# Side-chain swaps in a nanobody against an acyl carrier protein

## The starting design

The starting design was a 117-residue nanobody (VHH), modelled against a mostly helical surface of an acyl carrier protein from Actinomycetota.

Target sequence: MADQFAPHRYVSSALAFVAPGVDPDDLDTDLGLTTGDLQYLAASISLASGIEISDRDALGLRTVRAIEEYLARHHR

Starting binder sequence: DVQLVESGGGVVQPGGSLRLSCVASGYPSRIFIAGWYRQAPGKEREKVAHIDPAGNADYADSAKGRFTISRDESKNTVYLQMNSLRPEDTAAYYCRAFIRETGKLYWGQGTLVTVSS

Modelled complex:
């Protein structure tokens, strides 16, 4: 089944640069990132996906699951 | 204050080439990750390309094989080389970049590309 929308790929790719020690398959553990690194992570995902993540929303997206659910809600 | 400034837009014939530039200025302003977007009149803005900190590029299907995004860190500049231009590439082109020192994403003012015979 071909799927153009790949939220896990966007998140795991961004984590490889922002927080290389984090397991992207661990969906529910708090990422343990500083505010600045959360903003950086959100910016990387926004640029890759074309889905806008505001600075305000980024501060609440503290797990892989939260980010992927956000992308799914804002995907067209 | 940080500003992203695009340049290099213009009018070209189909099959032509243009090179867009995006430079960040203001204090402090190093571009860390960046992308190019475009918006044709009456249409929604769409992604064209982005480049990550390691230099890996990703492209929209409409740009693959024709456009190349690149970065020159020494000049704090991101480029979009556009080859084999088509009338459907006519749009305002916008740079978007993350500036590490401010922790924020910025939009440029846009540069117009018109492809017409």
């Amino acid at each position: 089944m071909a799927d153009q929308f790949a939220p896990h790929r966007y998140v795991s790719s961004a984590l490889a640069f922002v927080a290389p020690g984090v397991d992207p398959d661990d969906l529910d553990t708090d990422l343990g990132l500083t505010t600045g690194d959360l903003q950086y992570l959100a910016a990387s995902i926004s640029l890759a996906s074309g889905i806008e993540i505001s600075d305000r929303d980024a501060l609440g997206l503290r797990t892989v699951r939260a980010i992927e659910e956000y992308l799914a809600r804002h995907h067209r | 204050d940080v500003q992203l400034v695009e340049s290099g837009g213009g009018v070209v014939q189909p099959g032509g080439s243009l090179r867009l530039s995006c430079v960040a200025s203001g204090y402090p302003s190093r571009i860390f990750i960046a992308g190019w977007y475009r918006q044709a009149p009456g249409k929604e803005r769409e992604k064209v390309a982005h480049i990550d900190p390691a230099g890996n590029a990703d492209y929209a299907d409409s740009a693959k094989g024709r456009f190349t995004i690149s970065r020159d860190e020494s000049k704090n500049t991101v480029y979009l080389q556009m080859n084999s231009l088509r009338p459907e590439d006519t749009a305002a082109y916008y740079c978007r970049a993350f500036i590490r020192e401010t922790g924020k994403l910025y939009w440029g003012q846009g540069t117009l590309v018109t492809v017409s015979s």

All structures and binding outcomes here were predictions, with no affinity measurements behind them. Numbering runs sequentially along each chain, not by an antibody scheme.

The binder's three loops, CDR1 to CDR3, gathered around the target helix bearing Tyr40, Ala43, Ser44 and Leu47. Phe32 and Ile33 of CDR1, His50 of CDR2, and Arg96, Phe98 and Leu105 of CDR3 lay against this helix, while framework residues Tyr37 and Lys47 hydrogen-bonded to its backbone. The binder's Asp52 and Ala54 met target Phe17, and its Arg96 formed a salt bridge with target Glu52. Each round altered the working design, meaning the best binder up to that point.

## Round 1: valine in place of Gly35

With valine in place of Gly35 in CDR1, predicted binding deteriorated relative to the starting design. Glycine had only grazed target Leu47, and the variant could not be placed reliably on the target. There may have been no room for a branched side chain, and glycine stayed.

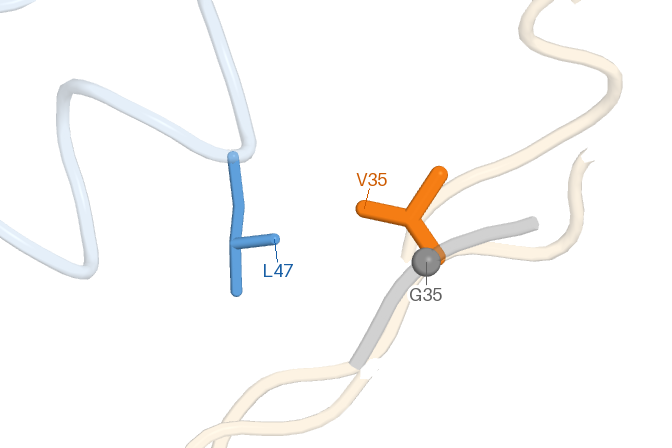
Valine in place of Gly35 near target Leu47, with the old side chain gray, the new one orange and the target blue. Each close-up shows one of several predicted models, with close polar atoms joined by dashes; only those that persist from model to model count as bonds in the text.

## Round 2: methionine in place of Ile33, histidine in place of Gly103

The computed verdict on methionine in place of Ile33 and histidine in place of Gly103 was roughly unchanged binding. Methionine preserved the contacts with target Ala43, Ser44 and Leu47 but gave up Tyr40. In CDR3, glycine had skimmed target Gln39 and Asp55, whereas histidine found no lasting partner. Binder Asp58 gained a salt bridge to target Arg9, so gains and losses may have cancelled. Neither swap was kept.

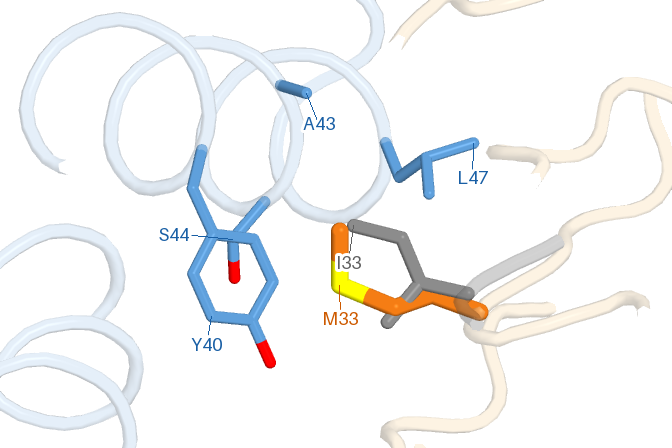
Methionine in place of Ile33, with target Tyr40, Ala43, Ser44 and Leu47.

## Round 3: arginine in place of Phe32

Here arginine in place of Phe32 raised predicted binding greatly. Both side chains rested on target Tyr40, while the binder's neighbouring Ile33 exchanged target Ala43 for Phe17. Arginine can lie along an aromatic ring with its charged tip still hydrated, which may have suited this site, although the contacts did not explain so large a gain. Arg32 entered the working design.

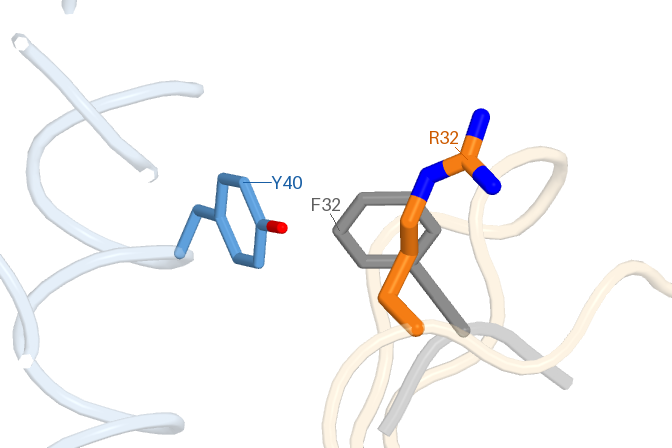
Arginine in place of Phe32, beside target Tyr40.

## Round 4: leucine in place of Ile33

The variant with leucine in place of Ile33 was expected to bind more weakly than the working design. Leucine kept target Phe17, Ser44 and Leu47 and added Tyr40 and Ala43, but binder Lys47 no longer leaned on target Ala48. Moving the side-chain branch may have shifted how the binder sat, despite the wider contact. Isoleucine stayed.

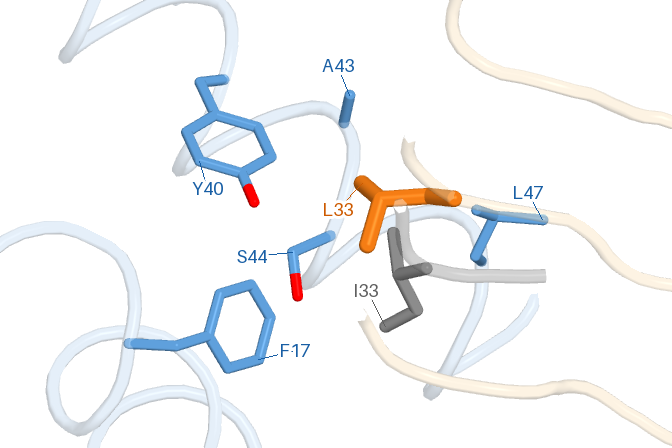
Leucine in place of Ile33, among target Phe17, Tyr40, Ala43, Ser44 and Leu47.

## Round 5: tryptophan in place of Ala34

The prediction was that tryptophan in place of Ala34 weakened binding severely. Either residue at this CDR1 position only brushed target Leu47. Target Tyr40 lost binder Arg32 and met Ile33 and Arg100 instead, and Arg100 also formed a salt bridge with target Asp37. The large ring probably rearranged the loops without adding useful surface of its own, and it was dropped.

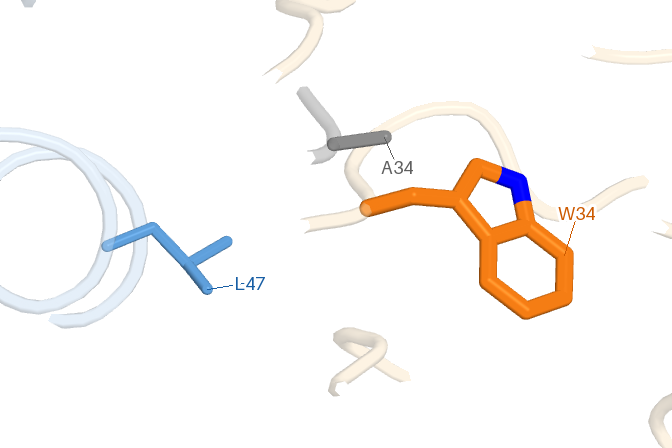
Tryptophan in place of Ala34, near target Leu47.

## Round 6: leucine in place of Phe98

The form with leucine in place of Phe98 was modelled to grip the target less tightly. Leucine still reached target Tyr40 and Ala43 from CDR3 and added Ser44, but binder Ile33 and Lys47 lost their packing against target Phe17 and Ala48, respectively. The flat ring may have supported the surrounding interface better, and it was retained.

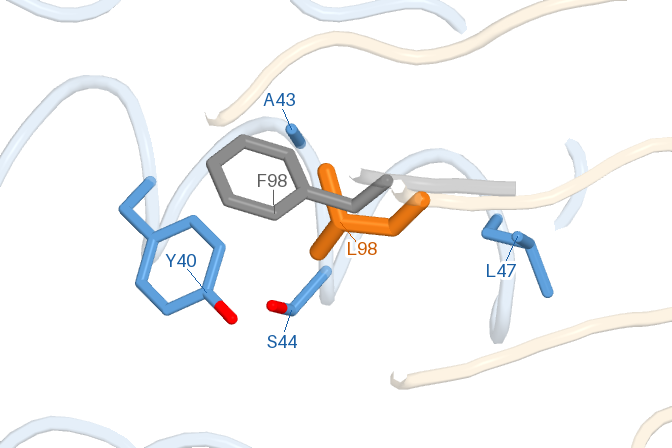
Leucine in place of Phe98, with target Tyr40, Ala43, Ser44 and Leu47.

## Round 7: glycine in place of Arg32, methionine in place of Phe98

With glycine in place of Arg32 and methionine in place of Phe98, predicted binding deteriorated. Glycine, lacking a side chain, let go of target Tyr40, while methionine held Tyr40 but lost Ala43. Binder Lys47 also ceased to rest on target Ala48. Thinner coverage of the helix was a plausible cause, though the swaps' effects could not be separated. Both were discarded.

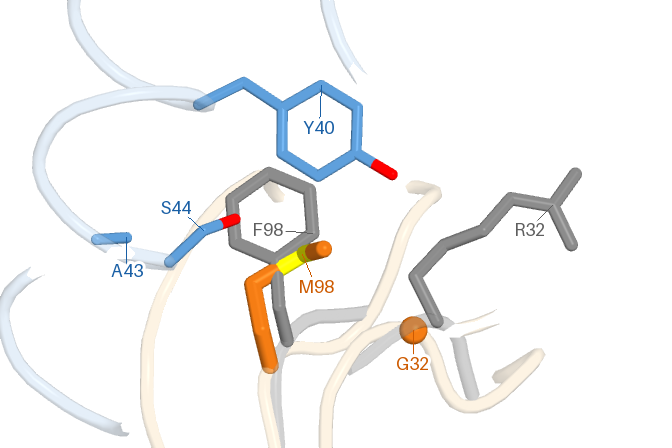
Glycine in place of Arg32 and methionine in place of Phe98, with target Tyr40, Ala43 and Ser44.

## Round 8: methionine in place of Leu105

The computed verdict on methionine in place of Leu105 was sharply reduced binding. Both residues covered target Ala43 and Leu47, and binder Phe98 picked up target Gln39. However, framework Tyr37 lost its hydrogen bond to the backbone of target Leu47, and framework Lys47 its packing against target Ala48. The longer, more flexible chain may have unsettled the framework's seating, and leucine stayed.

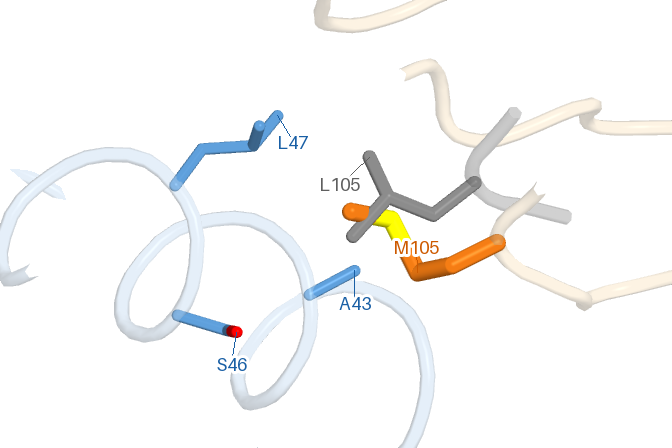
Methionine in place of Leu105, with target Ala43, Ser46 and Leu47.

## Round 9: alanine in place of Pro53

Here alanine in place of Pro53 lowered predicted binding greatly. Proline had lain against target Phe17, and the variant had no dependable binding geometry. Because proline restricts the backbone, it may have shaped CDR2 as well as supplying a nonpolar contact. It remained in the working design.

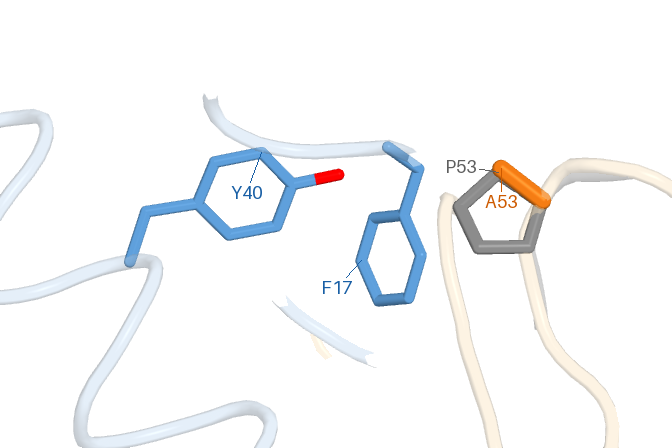
Alanine in place of Pro53, overlaid on the earlier design's pose, with target Phe17 and Tyr40.

## Round 10: phenylalanine in place of Leu105

The variant with phenylalanine in place of Leu105 was expected to bind far more weakly. Leucine had fitted against target Ala43 and Leu47, whereas the ring yielded no convincing complex and was rejected. Since methionine had also fared badly, this site appeared to depend on shape as well as hydrophobicity.

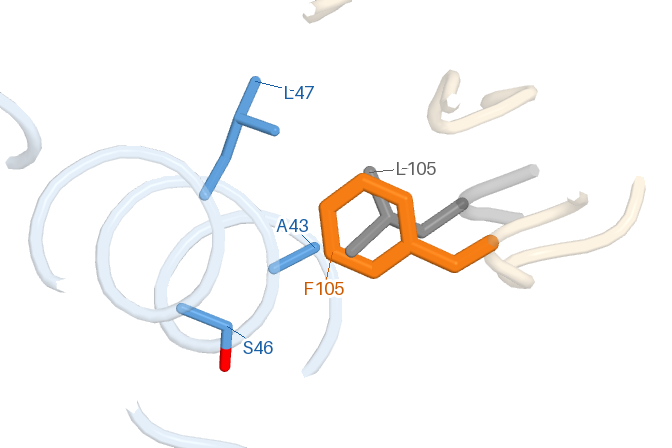
Phenylalanine in place of Leu105, with target Ala43, Ser46 and Leu47.

## Round 11: aspartate in place of Tyr59

The prediction was that aspartate in place of Tyr59 left binding about the same. This CDR2 tyrosine had made only glancing contact with target Asp3, and aspartate made none that persisted. Binder Ile33 traded target Phe17 for Tyr40 and Ala43, binder Lys47 reached target Gly50, and binder Tyr37 lost its hydrogen bond. The position seemed peripheral, and the swap was not adopted.

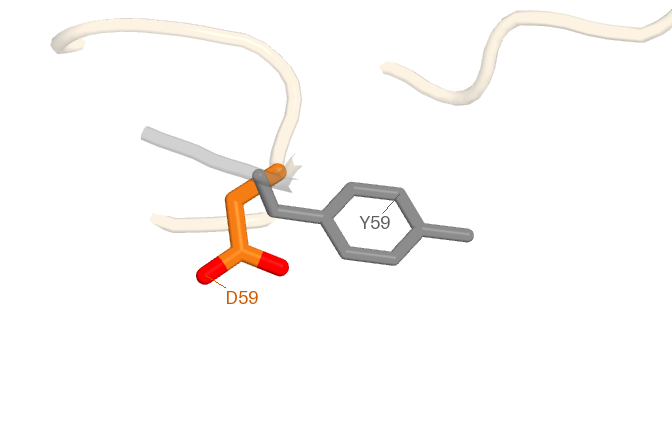
Aspartate in place of Tyr59, with no target residue near enough to draw.

## Round 12: leucine in place of both Ala34 and Phe98

The form with leucine in place of both Ala34 and Phe98 was modelled to grip far less tightly. Alanine had sat at the fringe of target Leu47 and phenylalanine on target Tyr40 and Ala43, but the variant could not be positioned with confidence. The loss exceeded that from Leu98 alone, again suggesting that binder position 34 tolerated bulk poorly. Neither swap was kept.

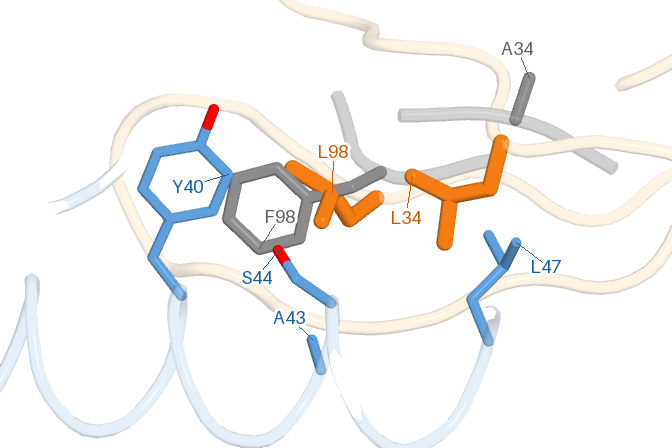
Leucine in place of Ala34 and Phe98, overlaid on the earlier design's pose, with target Tyr40, Ala43, Ser44 and Leu47.

## Round 13: tryptophan in place of Arg32, isoleucine in place of Pro53

With tryptophan in place of Arg32 and isoleucine in place of Pro53, predicted binding declined. Tryptophan stayed on target Tyr40, while binder positions 53 and 33 both left target Phe17 for that same tyrosine. Uncovering Phe17 may have been costly, but neither swap could be blamed alone. The working design stood.

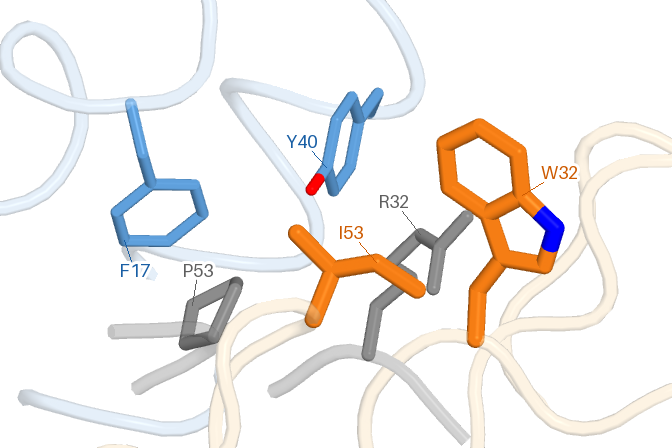
Tryptophan in place of Arg32 and isoleucine in place of Pro53, with target Phe17 and Tyr40.

## Round 14: valine in place of Arg32, tyrosine in place of Ala34

The computed verdict on valine in place of Arg32 and tyrosine in place of Ala34 was greatly reduced binding. Valine maintained contact with target Tyr40, and the new tyrosine, like alanine, scarcely reached target Leu47. Binder Ile33 and Lys47 lost their packing against target Phe17 and Ala48. The result was consistent with crowding at binder position 34, although valine may have contributed. Both swaps were dropped.

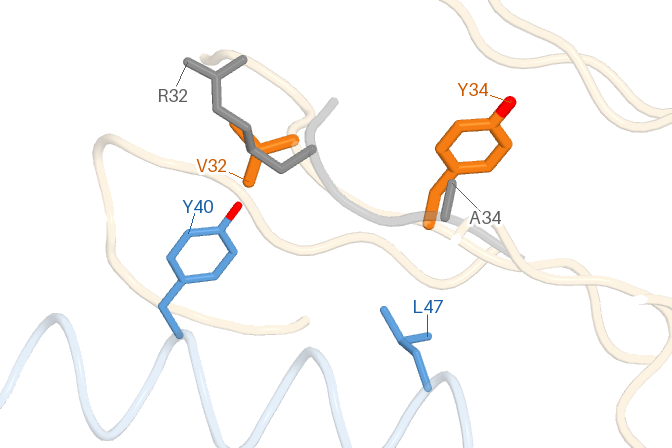
Valine in place of Arg32 and tyrosine in place of Ala34, with target Tyr40 and Leu47.

## Round 15: arginine in place of Ala54, glutamate in place of Asp58

Here arginine in place of Ala54 and glutamate in place of Asp58 raised predicted binding. Neither of the old CDR2 residues had held a stable contact in the working design. Arginine lay against target Phe17 and hydrogen-bonded to the backbone of target Ala16, while glutamate formed a salt bridge with target Arg9. The longer side chains plausibly spanned gaps more easily. Credit belonged to the pair, and both were carried forward.

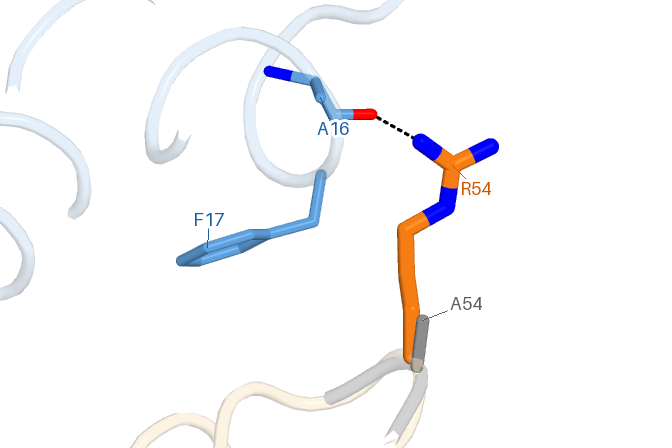
Arginine in place of Ala54, with target Ala16 and Phe17.

## Round 16: leucine in place of Arg32

The variant with leucine in place of Arg32 was expected to bind more tightly than the updated working design. Both residues rested on target Tyr40, so the contacts offered no clear explanation. A shorter side chain may have met the ring with less flexibility to give up. Leu32 joined the working design.

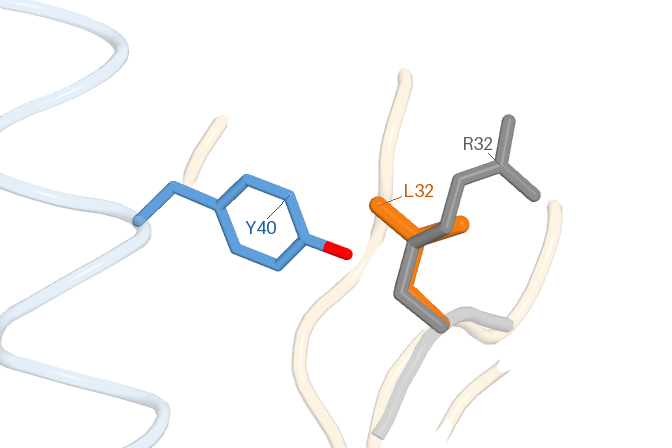
Leucine in place of Arg32, beside target Tyr40.

## Round 17: aspartate in place of Leu32

The prediction was that aspartate in place of Leu32 left binding essentially unchanged. Aspartate stayed against target Tyr40 and added a hydrogen bond to it, while binder Tyr37 reached target Gly50. The new bond may only have repaid the cost of taking water from a carboxylate. Leucine was retained.

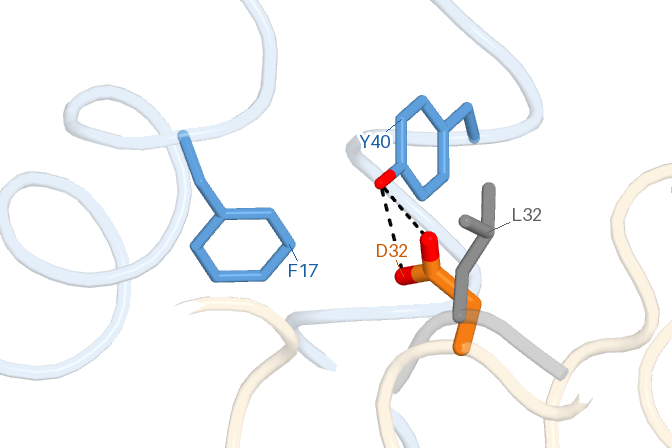
Aspartate in place of Leu32, with target Phe17 and Tyr40.

## Round 18: methionine in place of Phe98

The form with methionine in place of Phe98 was modelled to grip far less tightly. Methionine kept target Tyr40 and Ala43 and added Ser44, and binder His50 gained a hydrogen bond to the backbone of target Ala48. Yet binder Ile33 lost target Phe17 and Ser44, and binder Lys47 its packing against Ala48. As with leucine, removing the ring seemed to disturb neighbouring contacts, and phenylalanine stayed.

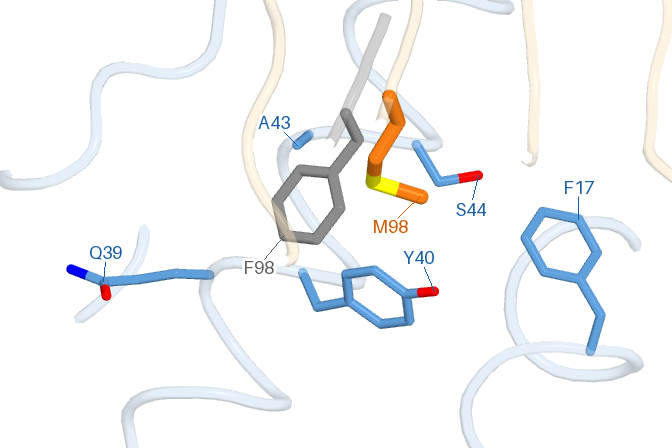
Methionine in place of Phe98, with target Phe17, Gln39, Tyr40, Ala43 and Ser44.

## The final design

The best design came from round 16 and was predicted to bind far better than the start. It carried leucine in place of Phe32, arginine in place of Ala54 and glutamate in place of Asp58.

Final binder sequence: DVQLVESGGGVVQPGGSLRLSCVASGYPSRILIAGWYRQAPGKEREKVAHIDPRGNAEYADSAKGRFTISRDESKNTVYLQMNSLRPEDTAAYYCRAFIRETGKLYWGQGTLVTVSS

Its confidently modelled interface included salt bridges from binder Glu44, Glu58 and Arg96 to target Arg76, Arg9 and Glu52, respectively. Binder Arg54 still lay on target Phe17, although its hydrogen bond to Ala16 did not reappear. Binder Asp61 sat close to the like-charged target Asp3.

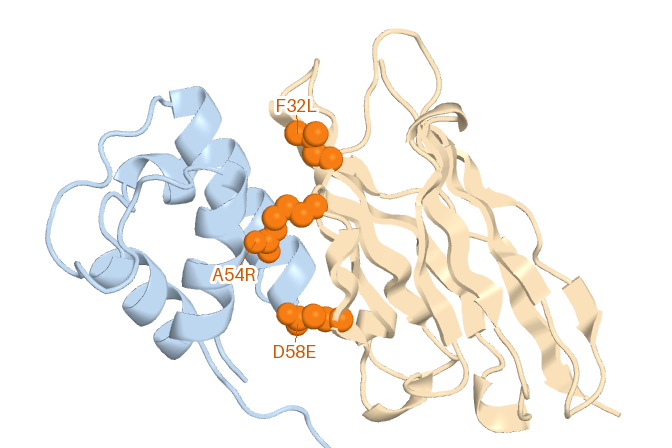
The final complex, with the target pale blue, the binder pale orange and side chains that differ from the start as orange spheres.

## What this target wants from a binder

The predictions favored closely fitted, largely nonpolar cover for the target's Phe17 and its helix from Tyr40 to Ala48. On the binder, that meant isoleucine at 33, proline at 53, phenylalanine at 98 and leucine at 105. His50, Arg96 and the hydrogen bonds from Tyr37 and Lys47 to the target backbone accompanied this core, though none of those residues was varied.

The predicted gains came around that core. At binder position 32, facing target Tyr40, arginine outperformed phenylalanine, leucine outperformed arginine, and aspartate roughly matched leucine, suggesting that moderate size mattered more than charge. In CDR2, the long, charged Arg54 and Glu58 were favored together.

The predictions disfavored added bulk at binder positions 34 and 35, removal of Pro53, and even conservative hydrophobic swaps at 98 and 105. Extra contacts at a swapped residue were a poor guide when its neighbours lost their hold on target Phe17 or Ala48.